# Reading a minibinder interface on a Bacillus CHRD domain

The starting design is a 73-residue minibinder that lays two of its strands against a CHRD domain-containing protein from Bacillus.

Target sequence: MFFSNLCGVEEVPAVETMARGKAYFVLSQDNRSLEFKLRLYALDQVTMGHLHLGPKGTNGPVVGFLFGPIEKPISIEYAIFTGEITQANLAGSLAGHSLRDLVNEINVENIYINVRTVQHPSGEIRGQLSSCCC

Starting design: QDYRFDIIIERQPDGKNRVRLKRRGDPEPQDVELRKDEEYPDRVLATFKGFTFIFQRVGRNLNLVSVEPTPPQ

Folding the sequences together gives this model.
Amino acid sequence: MFFSNLCGVEEVPAVETMARGKAYFVLSQDNRSLEFKLRLYALDQVTMGHLHLGPKGTNGPVVGFLFGPIEKPISIEYAIFTGEITQANLAGSLAGHSLRDLVNEINVENIYINVRTVQHPSGEIRGQLSSCCC
Amino acid sequence: QDYRFDIIIERQPDGKNRVRLKRRGDPEPQDVELRKDEEYPDRVLATFKGFTFIFQRVGRNLNLVSVEPTPPQ
Repeated sequence: MFFSNLCGVEEVPAVETMARGKAYFVLSQDNRSLEFKLRLYALDQVTMGHLHLGPKGTNGPVVGFLFGPIEKPISIEYAIFTGEITQANLAGSLAGHSLRDLVNEINVENIYINVRTVQHPSGEIRGQLSSCCC
Repeated sequence: QDYRFDIIIERQPDGKNRVRLKRRGDPEPQDVELRKDEEYPDRVLATFKGFTFIFQRVGRNLNLVSVEPTPPQ
């Protein structure tokens, strides 16, 4: 339903890294959760992953939590993290808003994901969430 | 730095989380058993290849908190 490819060049400012990620989000049948799968590749000392409000090329506030914080950061060659976002998980400027409000922001490409590491505490890899015609 | 892991946490159709782990050099990820933490009721643990993986339940999500060497018995 919604997809993102995460890479370092999408960070602001850009980050030189070989790390990559892919994110997949699907609205549940009852529309009360946005289920996600996050595939991560080649991250040293990974700490956390977030949803942020903001268009491509800008930095904005955290509005959702995907994973972490990992208190003792670890390095991964490959990881899959799955979970769900509900109204209760929304944070920052979307705290107390509906899941529909989040989906509306995704549909206008105003939501991005990033993944943070010890080396890059503001983010190592980033990608905008967008709908796919597929 | 010599020990890196693959960490696979996937929601199953029954709503439970399946955890599979792999250490660098191993051929395939392996299923691990999750056990309750006796001190923190919202945490579950797995032991794998001499390490303890600590997870926290956050709603229906299973969130990795840390990976620590397992103390010898």

The binder's first strand pairs with the target's backbone from Glu77 to Thr82, with binder Ile7, Ile8 and Ile9 resting against hydrophobic side chains. Its fifth strand follows the target loop around Gly68 and Glu71 and reaches Ile74. Salt bridges add to this, including binder Glu10 to target Lys37 and binder Arg60 to target Glu84.

Each trial makes one replacement in the working design, the best so far, and is compared with it. All structures and effects here are computed predictions, with no experiment behind them.

## The first strand beside target Glu77

Trial 1, Asp6Arg, is predicted to destabilize the complex greatly. Binder Asp6 hydrogen-bonds to the backbone of target Tyr78. Arginine gives up that bond for a salt bridge with target Glu77, and binder Ile7 loses touch with target Ile74. The new charge pair, even with some added packing, apparently cannot replace what aspartate provides.

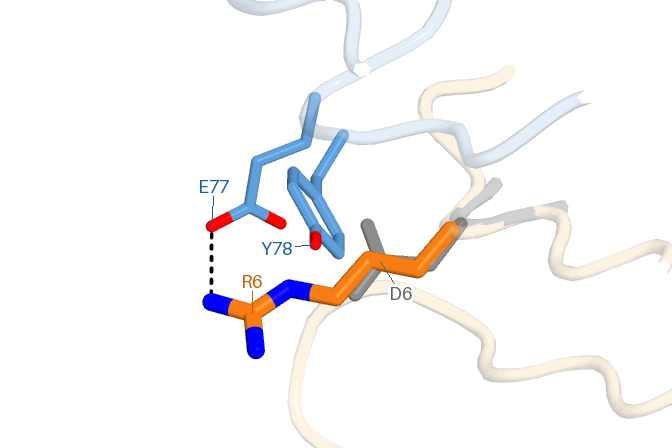
Asp6Arg beside target Glu77 and Tyr78, with the old side chain in gray, the new one in orange and target residues in blue. Throughout, dashed lines are the polar contacts of just the one model drawn; a bond that most other predictions lack is treated as absent in the text.

## Along the target loop at Glu71 and Lys72

In trial 2, Glu68Asp leaves predicted stability about the same. Binder Glu68, on the fifth strand, only grazes target Lys72, whereas the shorter aspartate forms a salt bridge with it. Surface charge pairs compete with water and often yield little, which may be the case here. Glu68 stays.

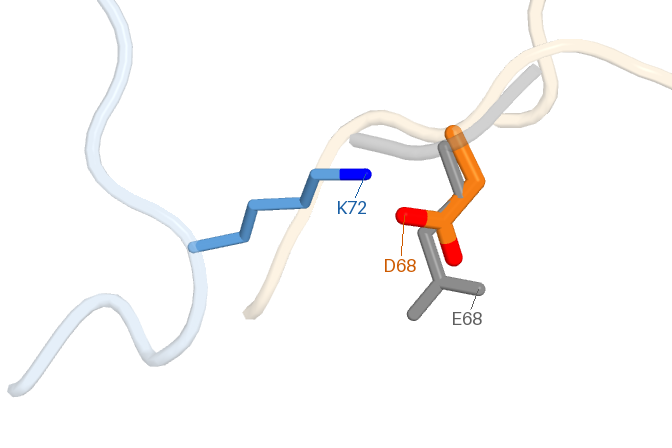
Glu68Asp beside target Lys72.

Ser66Ala, in trial 3, is predicted to be roughly neutral. Binder Ser66 makes only marginal contact with target Ile70 and Lys72. Alanine rests against Lys72, but binder Asn63 stops packing against target Gly68. The serine hydroxyl seems dispensable, though removing it brings no gain.

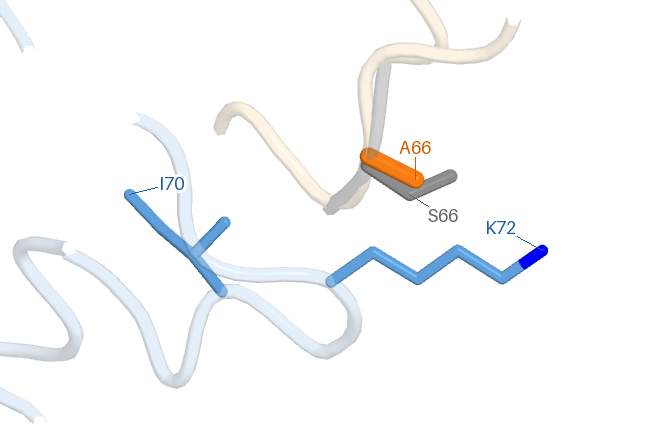
Ser66Ala with target Ile70 and Lys72.

Trial 4 tries Ser66Met, with no appreciable change in predicted stability. The longer side chain lies against target Glu71 and Lys72, while binder Asp2 comes near the like-charged target Asp44. Extra nonpolar contact may be worth little beside two charged residues, and the starting design remains the working design.

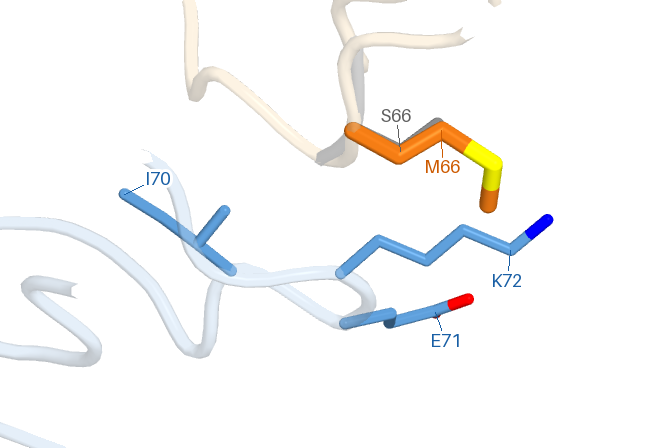
Ser66Met with target Ile70, Glu71 and Lys72.

Trial 5, Arg43Lys, is predicted to stabilize the complex. Arg43, on the binder's third strand, forms a salt bridge with target Glu71. Lysine keeps the charge but makes no lasting contact with the target, and binder Leu64 also comes away from target Ile74. These losses do not explain the improvement. Lys43 is carried forward into the working design.

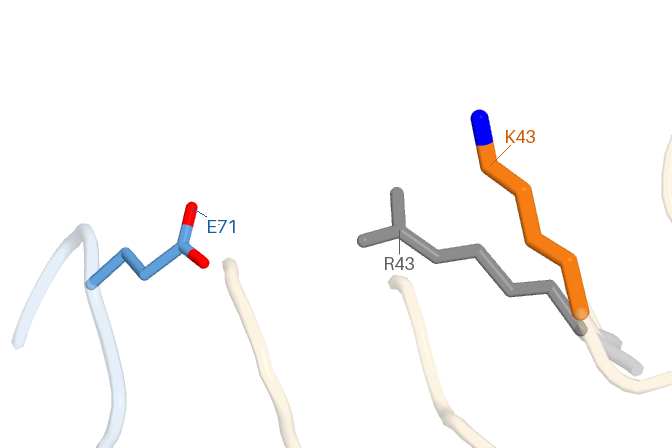
Arg43Lys beside target Glu71.

## The binder's N-terminal loop and the two contact strands

In trial 6, Tyr3Asp is predicted to destabilize the complex. In the working design, Tyr3 sits in the binder's N-terminal loop and shares a backbone hydrogen bond with target Ser75. Aspartate hardly reaches Ser75, and binder Asp2 loses its own bond to that residue, although binder Arg4 gains one to the backbone of target Ile76. Since the tyrosine's bond comes from its main chain, the side chain probably helps by positioning the loop.

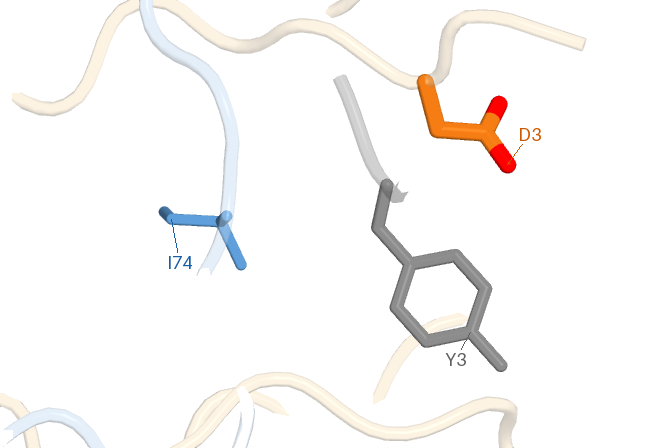
Tyr3Asp near target Ile74.

Asn63Thr, in trial 7, lowers the predicted stability of the complex. Binder Asn63, on the fifth strand, both hydrogen-bonds to the backbone of target Gly68 and packs against it. Threonine keeps only the bond, perhaps because its branched shape fits the loop less closely. New contacts from binder Leu64 to target Ile74 and binder Glu68 to target Lys72 do not make up the difference.

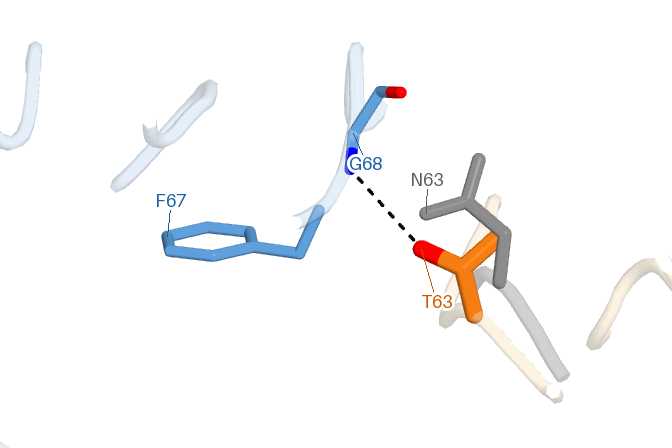
Asn63Thr with target Phe67 and Gly68.

Trial 8 makes Asp6Tyr, which is predicted to destabilize the complex. Binder Asp6 now hydrogen-bonds to the backbones of both target Glu77 and Tyr78, despite lying near the negative charge of Glu77. Tyrosine still packs against both residues but makes neither bond, suggesting that surface contact alone is not enough here.

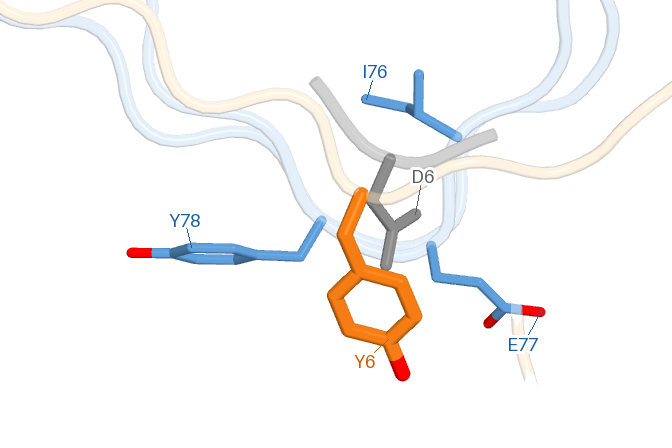
Asp6Tyr with target Ile76, Glu77 and Tyr78.

For Val67Asp, in trial 9, the prediction is a large destabilization. Binder Val67 sits against target Ile74, a natural hydrophobic pairing, whereas aspartate only brushes Ile74 and Lys72. A charge is probably costly beside this nonpolar side chain. The disturbance also spreads, as binder Asp2, Tyr3 and Phe5 all lose their hydrogen bonds to target Ser75.

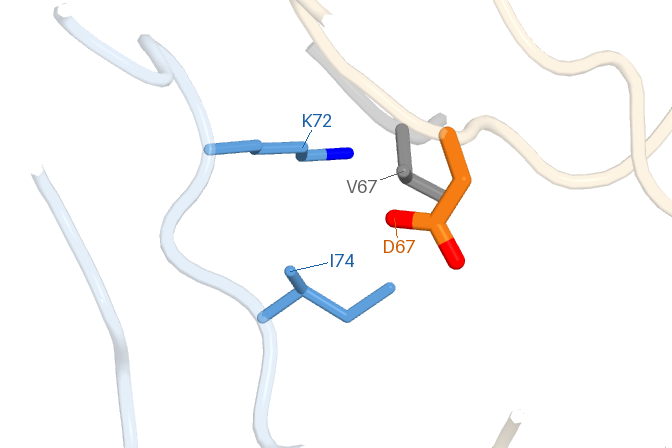
Val67Asp with target Lys72 and Ile74.

Trial 10, Tyr3His, is predicted to destabilize the complex. Histidine retains an aromatic ring, yet the backbone bond to target Ser75 disappears. Binder Arg4 gains a bond to the backbone of target Ile76, and binder Asp2 approaches the negative target Asp44. A smaller, more polar ring does not seem to hold the loop as tyrosine does.

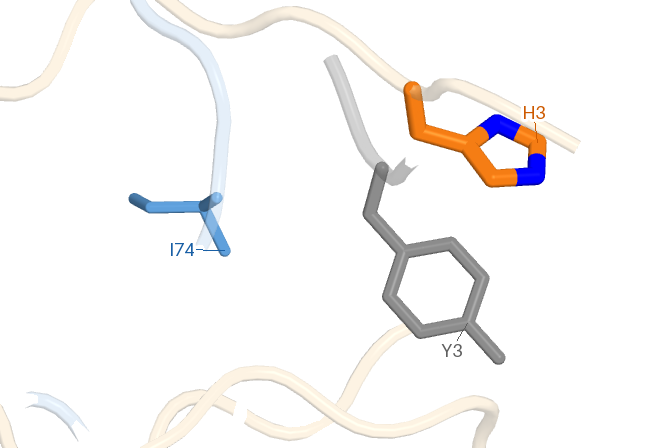
Tyr3His near target Ile74.

Trial 11 repeats Asp6Arg, now alongside Lys43, and it is again predicted to destabilize the complex greatly. Arginine trades the hydrogen bonds to the backbones of target Glu77 and Tyr78 for a salt bridge with Glu77. Meanwhile, binder Arg24 loses its own bridge to Glu77, and binder Tyr3 loses its bond to target Ser75. The new arginine may be competing for a partner the binder already uses.

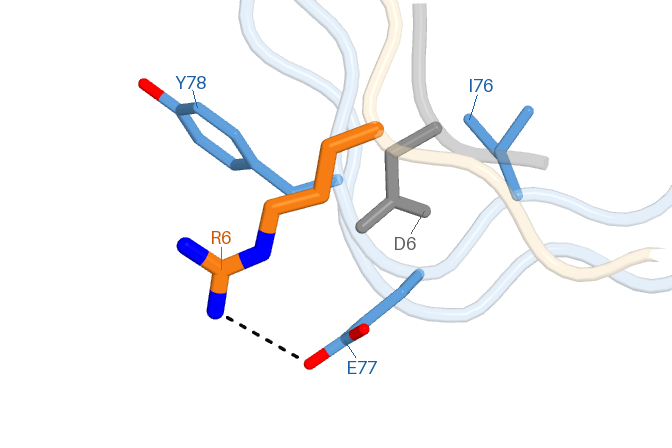
Asp6Arg with target Ile76, Glu77 and Tyr78.

With Ile7Leu, in trial 12, predicted stability is essentially unchanged. Leucine preserves this first-strand position's backbone bond to target Ile80 and its packing against Phe81, and adds contact with target Ile74. The site appears to accept either hydrophobic shape, and the working design keeps Ile7.

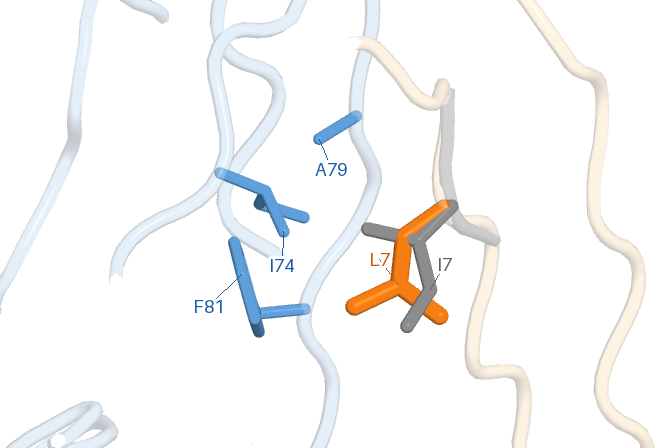
Ile7Leu with target Ile74, Ala79 and Phe81.

Trial 13, Asp6Phe, is predicted to destabilize the complex. Like tyrosine, phenylalanine lies against target Glu77 and Tyr78 without bonding to their backbones. The two aromatic replacements together suggest that a ring, with or without a hydroxyl, is a poor substitute for the small carboxylate.

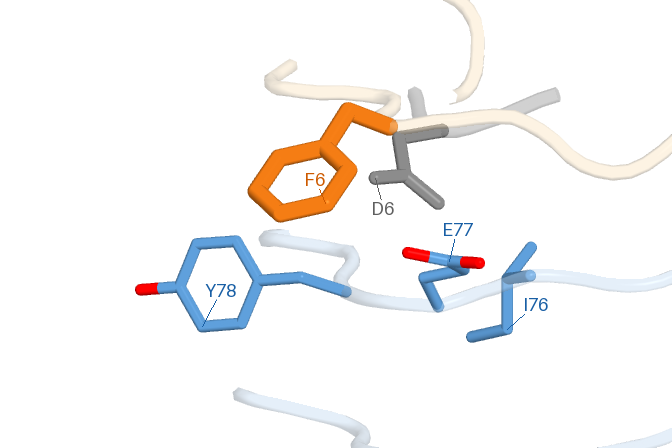
Asp6Phe with target Ile76, Glu77 and Tyr78.

In trial 14, Asp6Asn also has a destabilizing predicted effect. Asparagine keeps the hydrogen bonds to the backbones of target Glu77 and Tyr78 and removes the like-charge pairing, though it no longer packs against Glu77. Those bonds therefore cannot be the whole explanation. Every replacement tried here removes the negative charge, so the charge itself may be useful, perhaps by organizing positive binder residues such as Arg24.

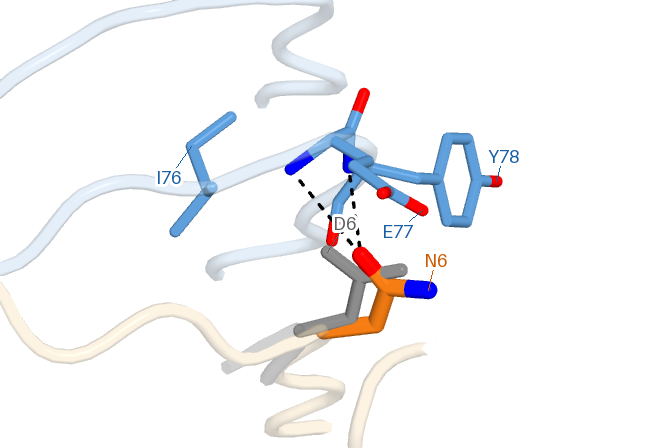
Asp6Asn with target Ile76, Glu77 and Tyr78.

Tyr3Thr, in trial 15, is predicted to destabilize the complex. Threonine offers a hydroxyl on a much shorter side chain, and the backbone bond to target Ser75 fades to a glancing contact. A hydroxyl alone apparently cannot do the tyrosine's job.

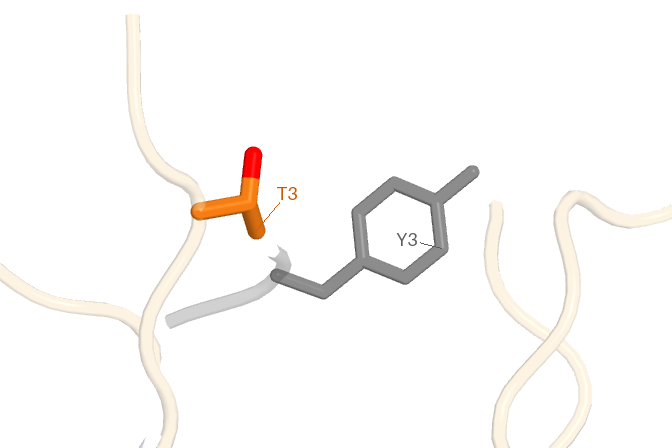
Tyr3Thr, with the old binder laid onto the new pose and no target residue close enough to draw.

Trial 16 makes Tyr3Val, and the modelled complex is destabilized. Valine is nonpolar, but it too loses the backbone bond to target Ser75. Charged, polar and hydrophobic replacements all share this loss, supporting the idea that tyrosine's large ring helps align the loop with the target.

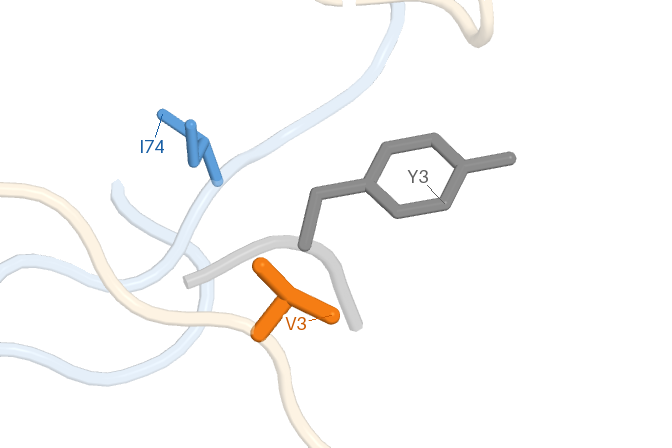
Tyr3Val near target Ile74.

## The target stretch from Pro69 to Ser75

Trial 17, Ser66Asn, is predicted to stabilize the complex. Where serine scarcely meets the target, asparagine hydrogen-bonds to target Glu71, packs against it and bonds to the backbone of Lys72. Binder Tyr3 also gains contact with target Lys72, and binder Asn63 with target Phe67, while binder Val65 stops packing against Glu71.

Alanine and methionine add only packing at this position and bring no predicted gain, albeit in the design that still has Arg43. The amide's hydrogen bonds are thus a plausible source of the benefit. Asn66 joins Lys43 in the working design.

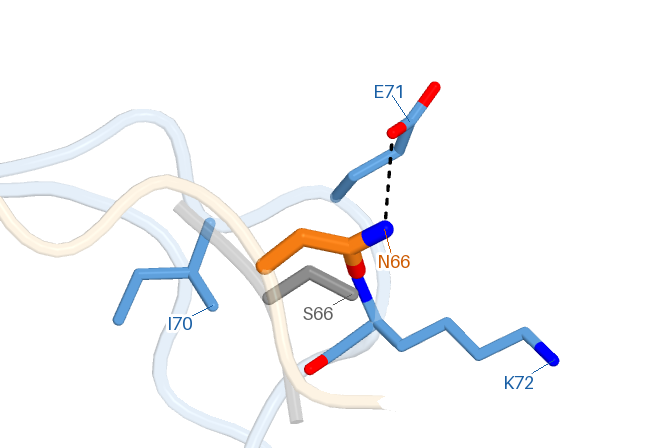
Ser66Asn with target Ile70, Glu71 and Lys72.

In trial 18, Phe5Leu is predicted to destabilize the complex greatly. Leucine keeps this first-strand position's backbone bond to target Ser75 and adds one to Glu77, while binder Arg4 gains salt bridges with target Asp44 and Glu77. However, binder Asp2 loses its bond to Ser75, and binder Asp6 its bond to the Glu77 backbone. The phenyl ring may help set the shape of this segment, but the contacts do not account for so large an effect.

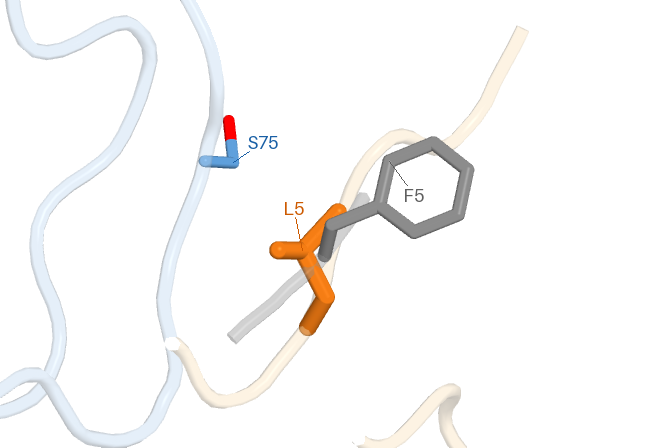
Phe5Leu beside target Ser75.

Val65Ala, in trial 19, makes little difference to predicted stability. The backbone bond from this fifth-strand position to target Glu71 survives, although binder Asn63 loses contact with target Phe67. The position seems to contribute mostly through its main chain, and Val65 stays.

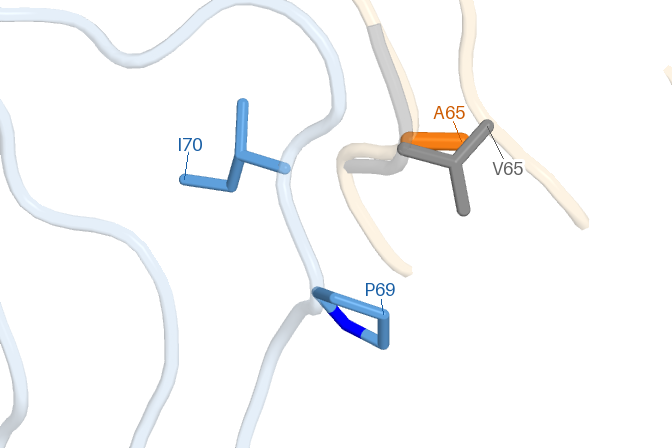
Val65Ala with target Pro69 and Ile70.

## The interface as a whole

The best design carries Arg43Lys/Ser66Asn, which together are predicted to stabilize the complex greatly relative to the start. Its interface is modelled with confidence.

Final design: QDYRFDIIIERQPDGKNRVRLKRRGDPEPQDVELRKDEEYPDKVLATFKGFTFIFQRVGRNLNLVNVEPTPPQ

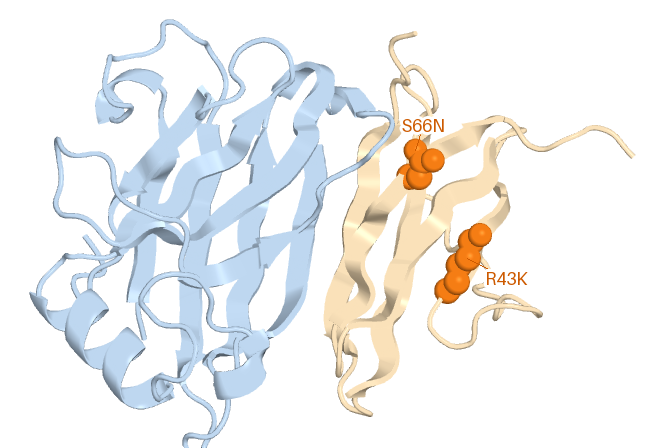
The whole final complex, with the target in pale blue, the binder in pale orange and the Arg43Lys/Ser66Asn side chains as orange spheres.

The predictions favor a binder that pairs with the target's backbone from Ser75 to Thr82 and covers the hydrophobic side chains alongside it. Binder positions 7 to 9 supply nonpolar contact with target Tyr78, Ile80 and Phe81, with isoleucine or leucine acceptable at 7, and binder Val67 covers target Ile74. Tyrosine at binder position 3 and phenylalanine at 5 are preferred, possibly because their rings keep the backbone aligned.

Where binder side chains meet the target's backbone, the predictions favor short polar groups: aspartate at 6 and asparagine at 63 and 66. Lysine is preferred to arginine at binder position 43 for reasons the contacts leave open, while 65 and 68 tolerate the modest changes tried. The salt bridges from binder Glu10 and Arg60 persist in the final design, but no trial tests their worth.

The changes to avoid, by these predictions, are a negative charge at binder position 67, smaller side chains at 3 or 5, and the loss of Asp6, above all to arginine. On this target, a new salt bridge is not in itself a sign of greater predicted stability.